# A nanobody against a Streptomycetaceae anti-sigma factor antagonist

The starting design was a nanobody modelled against an anti-sigma factor antagonist from Streptomycetaceae, or possibly one domain of it.

Target: MAVNGNDFRTAVSRWDGQVTVAITGEIDLATAAELESRVKECLAHRPRRIDLDFAQVRFCDCSGAHTLERLHHQAQEEGVVLKVTDVRAPIVARLFDLSGLADLVDG

Starting design: QVQLVESGGGLVQAGGSLRLSCAASGFTSSDGIHYWYRQAPGKEREWVAAIVLSEGIIEYADSVKGRFTISRDNAKNTVYLQMNSLKPEDTAVYYCYVLMREDYWGQGTQVTVSA

This is the structural model for those sequences.
Amino acid sequence: MAVNGNDFRTAVSRWDGQVTVAITGEIDLATAAELESRVKECLAHRPRRIDLDFAQVRFCDCSGAHTLERLHHQAQEEGVVLKVTDVRAPIVARLFDLSGLADLVDG
Amino acid sequence: QVQLVESGGGLVQAGGSLRLSCAASGFTSSDGIHYWYRQAPGKEREWVAAIVLSEGIIEYADSVKGRFTISRDNAKNTVYLQMNSLKPEDTAVYYCYVLMREDYWGQGTQVTVSA
């Protein structure tokens, strides 16, 4: 189902026990559940690592932050390393600092 | 003890303007992110504008770019949303939200834009 109000997209690539979820657009009340569902599908295969590639994420709010926190907790319980990579949007970087998610970010 | 108080909503003709205010009390908001959201009848709540208060970094949703302006008045601990060129599609309850180490929501103010 298309996401209301923005051009939110995800693309999953898999390589040797690693998964990259490339995210485009805005993570907010309308899209956070779709992101969570997609990452949970990846977690079900128990990869060694999931990278959430934020290079094309223009915006993220508290709904996104809460979703990432839940996913991080679930990944830890299942022995999967979950990291956010390539945060470029300044408002997203600031959100992560304020939400206590800086440890989730890998560079 | 912590409160966000929205004001400035109302009924306006298409093409008109309104200025919403979100006044913070019980905390200093100079270090947070202020968001405006809206929720139209039958739709999910969506973000409209955001400002990083300490740095002045501003973002707008595509649907309002060029028409809405977010700003702040440090002396009054208040963030504003200037809404110009209003369209019936802008009809919604508008909510302010501030994220600091904790998060705070206002109760919402109704904006109705008549054709």
């Amino acid at each position: 189902m298309a996401v209301n109000g923005n051009d939110f997209r995800t693309a999953v690539s898999r390589w040797d026990g690693q998964v990259t979820v490339a995210i485009t657009g805005e993570i907010d009340l309308a899209t956070a559940a779709e992101l969570e569902s997609r990452v949970k599908e990846c977690l079900a295969h128990r990869p060694r690592r999931i990278d959430l590639d934020f290079a094309q994420v223009r915006f993220c709010d508290c709904s996104g932050a809460h979703t990432l926190e839940r996913l991080h907790h679930q990944a830890q319980e299942e022995g999967v390393v979950l990291k956010v990579t390539d945060v470029r949007a300044p408002i997203v970087a600031r959100l992560f600092d304020l939400s206590g998610l800086a440890d989730l970010v890998d560079g | 003890q912590v409160q966000l108080v929205e004001s400035g909503g109302g009924l306006v003709q298409a093409g008109g303007s309104l200025r919403l205010s979100c006044a913070a009390s019980g905390f200093t908001s100079s270090d947070g992110i202020h968001y405006w959201y809206r929720q139209a009848p039958g739709k999910e709540r969506e973000w409209v504008a955001a400002i990083v208060l300490s740095e002045g970094i501003i973002e707008y949703a595509d649907s309002v770019k060029g028409r809405f302006t977010i700003s702040r008045d440090n002396a009054k601990n208040t963030v504003y949303l200037q809404m110009n060129s209003l369209k019936p599609e802008d009809t919604a309850v508008y909510y302010c939200y501030v994220l600091m180490r904790e998060d705070y929501w206002g109760q919402g103010t109704q904006v109705t834009v008549s054709a």

Residues are numbered sequentially along each chain, not by an antibody scheme. All structures were predicted, and every binding outcome was computed from them rather than measured.

The binder's Ile33 (CDR1), with Val52, Ile57 and Glu59 (CDR2), covered a helical target surface formed by Pro90, Ile91, Arg94, Leu95 and Leu98. Binder Asp31 held target Arg94 by a salt bridge and a backbone hydrogen bond. The binder's Tyr35 and framework residues Tyr37, Arg45 and Trp47 met the target's loop residues Glu26, Asp28, Leu29, Phe59 and Asp61, while binder Tyr97 (CDR3) rested on target Cys62.

Each mutant was made from the template, the best design so far, and its mutations were kept only if it surpassed that template.

## The centre and rim of the interface

D31T/Y35R was expected to weaken binding greatly. The mutant could not be placed reliably on the target, so its contacts were unknown. Threonine removed the charge that had paired with target Arg94, and arginine put a charge where a ring had lain against target Phe59 and Asp61. The latter may have been poorly accommodated.

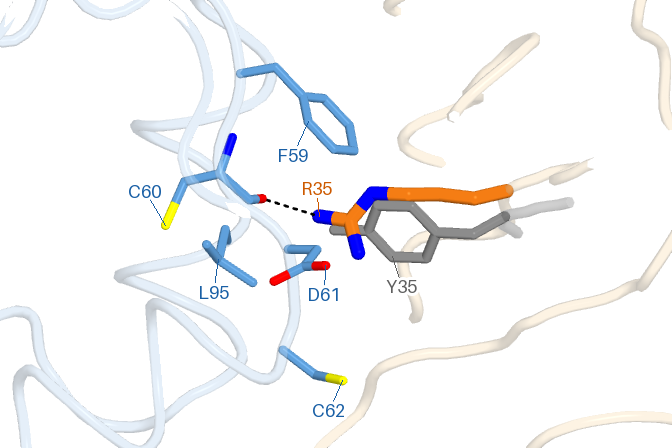
Y35R near target Phe59, Asp61 and Cys62, with the old side chain gray, the new one orange and target residues blue. Only one of the repeated predictions is pictured each time, with dashes for its possible hydrogen bonds; the text follows the consensus of the predictions, so the two can differ.

Where S54W/Y97R was made, predicted affinity slipped. In CDR2, Ser54 had grazed target Arg94, whereas the much larger tryptophan found no lasting partner. Arg97 still lay against target Cys62, joined by binder Leu99 and Asp103, and target Ile91 traded binder Ile33 for Ile57. This reshuffling pointed to no single cause.

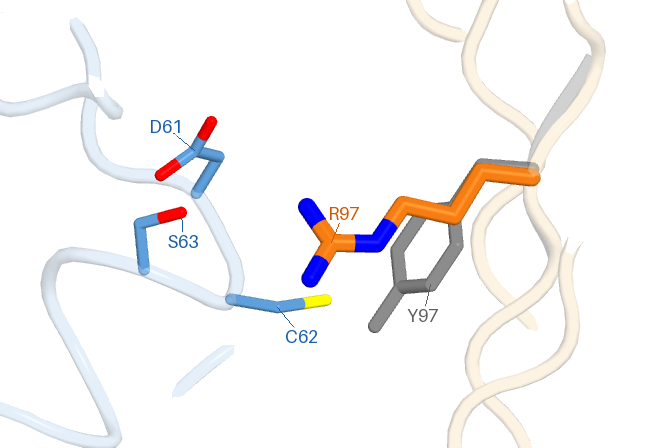
Y97R beside target Asp61, Cys62 and Ser63.

Relative to the template, L99M made the modelled interaction neither stronger nor weaker. The CDR3 leucine had only brushed target Leu95, Leu98 and Ser99, while the flexible methionine settled against Cys62, Leu95 and Ser99. Closer contact here brought no evident benefit.

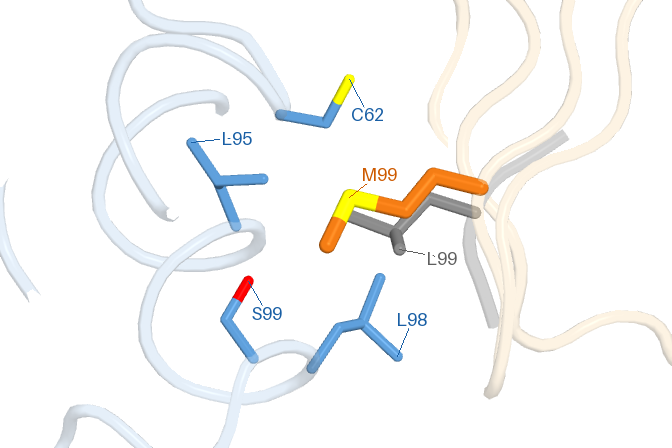
L99M among target Cys62, Leu95, Leu98 and Ser99.

E59S/D103P was expected to weaken binding. Serine scarcely reached target Ile91, against which the longer glutamate had packed, and binder Arg45 left target Leu29. Position 103 in CDR3 had no consistent contact either way, although proline could have constrained the loop.

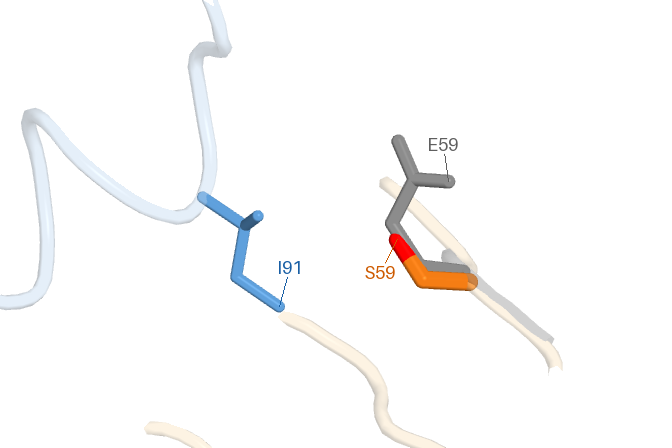
E59S next to target Ile91.

## Around target Phe59 and Leu98

With Y35I/M100T, predicted affinity climbed, and this mutant became the template. Ile35 kept the contact with target Phe59 but gave up that with Asp61, and binder Arg45 parted from target Leu29. Position 100 in CDR3 only skimmed target Leu98 before and after. A compact hydrocarbon may have suited the phenyl ring of Phe59, but the contacts did not explain the gain, and neither mutation was tested alone.

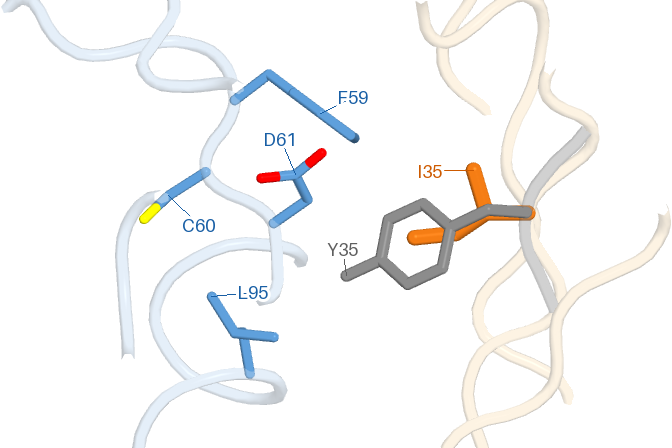
Y35I near target Phe59, Cys60, Asp61 and Leu95.

Relative to the new template, I33V/A50N made the modelled interaction far weaker, and no dependable pose emerged. Valine shortened a side chain that had rested on target Arg94, Leu95 and Leu98. Asparagine placed a polar amide where Ala50 of CDR2 had lightly touched target Phe59 and Ile91. Either could have disturbed this largely hydrophobic region.

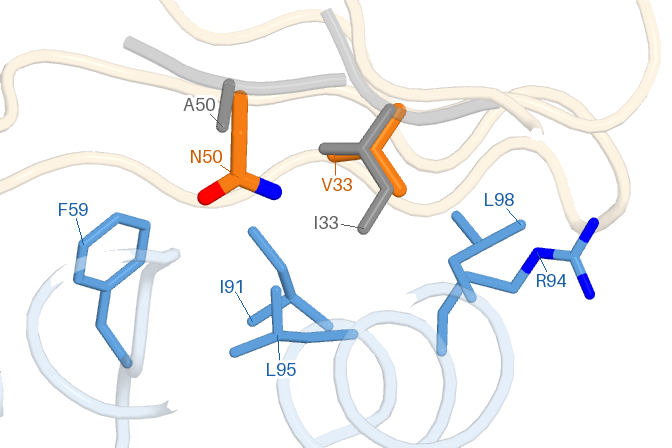
I33V/A50N with target Phe59, Ile91, Arg94, Leu95 and Leu98.

A50D/Y97H was expected to weaken binding severely. The binder adopted a different pose, in which Asp50 formed a salt bridge with target Arg94 and touched Leu98, while His97 lacked tyrosine's contact with target Cys62. Together with the preceding mutant, this suggested that the pocket by target Phe59 and Ile91 tolerated polar groups poorly.

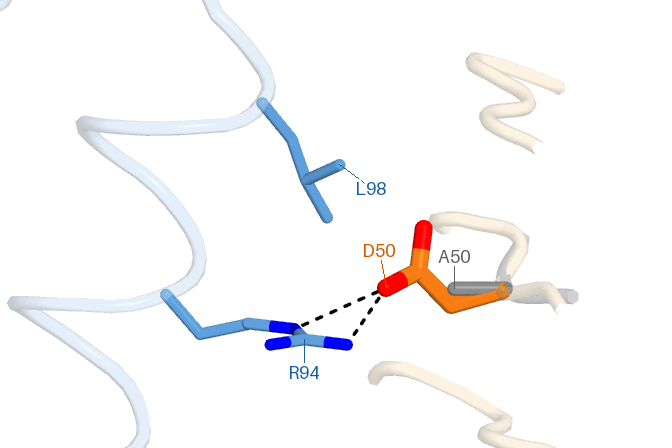
A50D with target Arg94 and Leu98, the old binder laid onto the new pose.

Where Y97I/R101K was made, predicted affinity fell sharply. Ile97 made no stable contact with the target, and binder Leu99 lost its packing on target Leu98. Lys101, like the arginine before it, only grazed Leu98. A β-branched residue at 97 might have shifted CDR3, although the contact changes were modest for so large a loss.

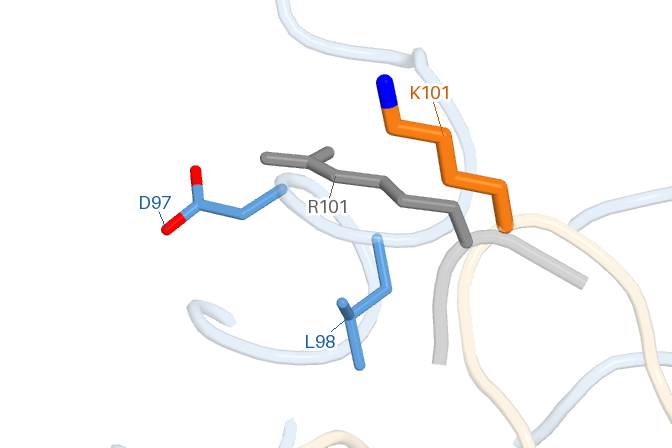
R101K near target Asp97 and Leu98.

## The edge along target Pro90 and Arg94

Relative to the template, D31G/S54N left the modelled interaction about as strong. Gly31 lost the salt bridge to target Arg94 but preserved the backbone hydrogen bond, which needs no side chain. Asn54 had no regular partner, and binder Asp62 gained a contact with target Gly5. The salt bridge thus appeared dispensable here.

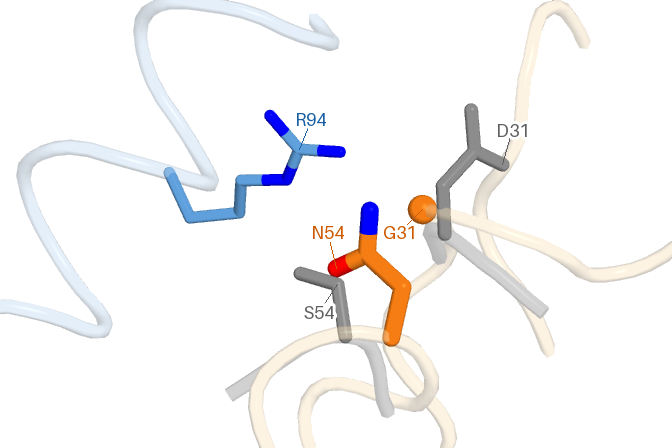
D31G/S54N beside target Arg94.

I57A was expected to improve binding and was carried forward. Alanine still packed against target Pro90. Elsewhere, binder Glu59 gained a salt bridge to target Arg58, although binder Lys65 also approached that like charge and binder Tyr97 loosened from target Cys62. As the only mutation, I57A accounted for the gain, perhaps because a methyl group let CDR2 settle differently.

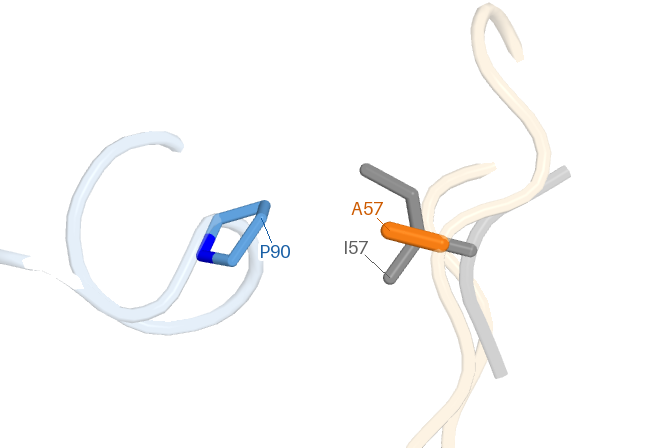
I57A against target Pro90.

With D31W/Y97W, predicted affinity declined. Trp31 kept the backbone hydrogen bond to target Arg94 and reached Leu98, while Trp97 pressed on target Cys62. However, binder Glu59 lost its salt bridge to target Arg58, and binder Leu99 left Cys62. The bulky rings may have gained local contacts at the expense of the overall fit.

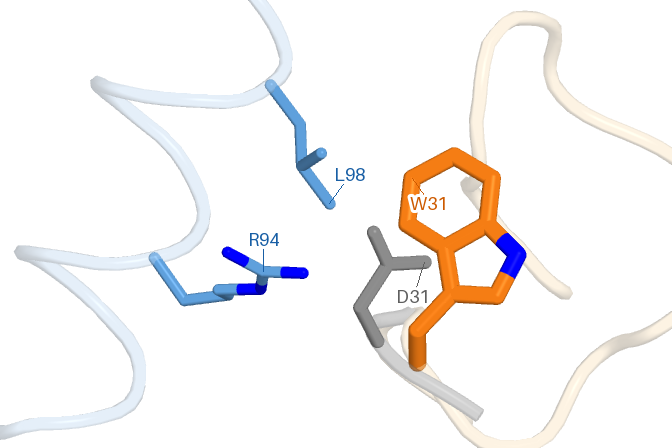
D31W near target Arg94 and Leu98.

Relative to the template, D31E/R101T made the modelled interaction neither stronger nor weaker. Glu31, like the aspartate in this template, held target Arg94 only by a backbone hydrogen bond. Thr101 brushed target Leu98, where arginine had made no persistent contact, so little changed.

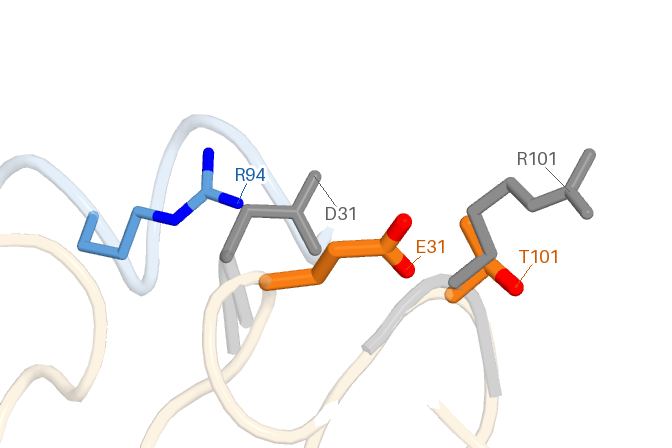
D31E/R101T with target Arg94.

D31E/H34A was expected to improve binding and became the template. This time Glu31 added a salt bridge to target Arg94, while position 34 had no steady target contact as either residue. Because D31E had brought no gain alongside R101T, removing the histidine may have helped indirectly, perhaps by adjusting CDR1.

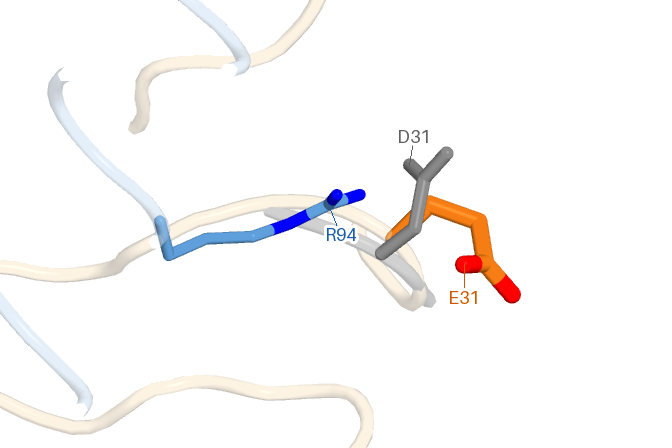
D31E beside target Arg94.

## The hydrophobic contacts of CDR1 and CDR3

Where I35L/T100V was made, predicted affinity dropped steeply. Leu35 still met target Phe59, and Val100 still only skimmed target Leu98. The contacts offered no explanation, although leucine branches differently from isoleucine and valine lacks threonine's hydroxyl.

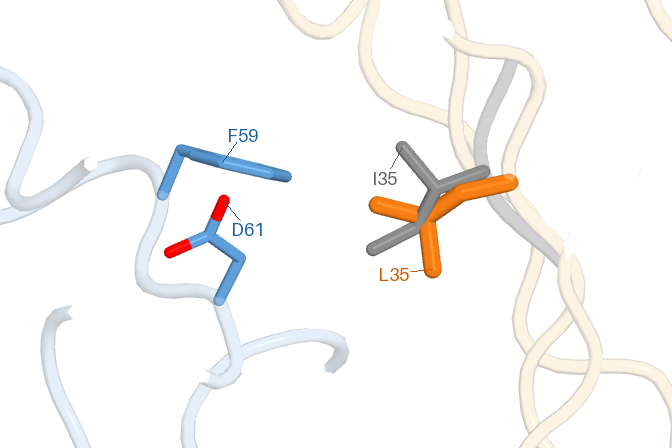
I35L near target Phe59 and Asp61.

Relative to the template, A57R/L99F made the modelled interaction weaker. Arg57 stayed on target Pro90, Phe99 spread from target Leu98 to Cys62, Leu95 and Ser99, and binder Arg101 also packed on Leu98. Yet binder Tyr60 lost a backbone hydrogen bond to target Arg58. Restoring bulk at 57 may have undone the advantage of alanine.

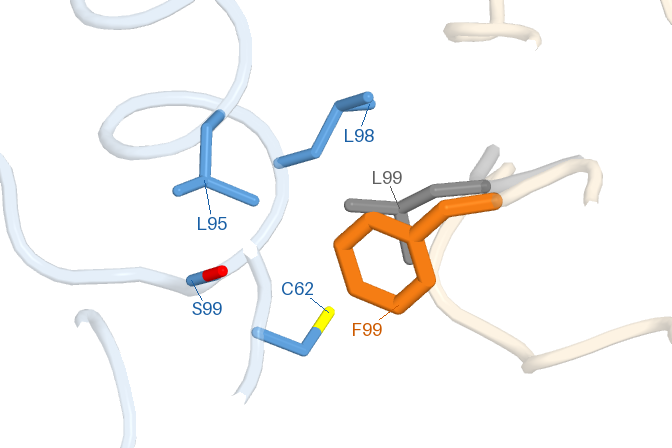
L99F among target Cys62, Leu95, Leu98 and Ser99.

I33L/Y97S was expected to leave binding much as it was. Leu33 retained target Ile91 and Leu95 but not Arg94 or Leu98, and Ser97 gave up target Cys62. Losing the Cys62 contact was therefore unlikely to be the whole reason for the earlier setbacks involving position 97.

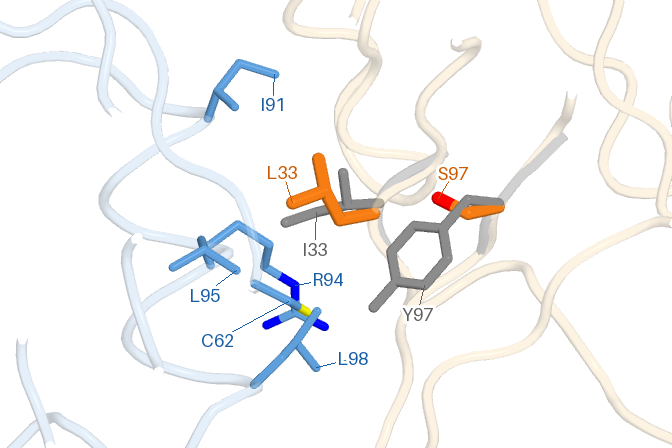
I33L/Y97S with target Cys62, Ile91, Arg94, Leu95 and Leu98.

## The assembled interface

The best design carried D31E/H34A/Y35I/I57A/M100T. It had a confidently modelled interface and was predicted to bind far better than the starting design.

Final design: QVQLVESGGGLVQAGGSLRLSCAASGFTSSEGIAIWYRQAPGKEREWVAAIVLSEGAIEYADSVKGRFTISRDNAKNTVYLQMNSLKPEDTAVYYCYVLTREDYWGQGTQVTVSA

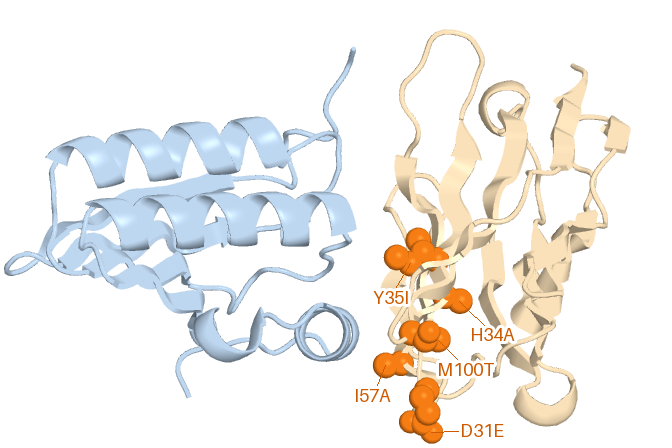
The final complex, with the target pale blue, the binder pale orange and side chains that differ from the start as orange spheres.

The predictions favored a compact hydrophobic centre on the binder: isoleucine or leucine at 33 against target Ile91 and Leu95, isoleucine at 35 against Phe59, and alanine at 50 by Phe59 and Ile91. Binder Val52 covered target Ile91 and Arg94, and a small residue at 57 suited target Pro90.

Polar contacts surrounded this centre. Binder position 31 hydrogen-bonded through the backbone to target Arg94, with glutamate able to add a salt bridge. Binder Glu59, Tyr60 and Asp62 engaged target Arg58. Binder Tyr37 hydrogen-bonded to target Asp61, and binder Trp47 to target Glu26 and Asp28, though neither was varied.

The predictions disfavored mutants with polar residues at binder position 50, arginine or leucine at 35, or added bulk at 31, 54, 57 or 97, although all of these came from paired mutations. Extra packing from CDR3 onto target Cys62 and Leu95 brought no predicted gain.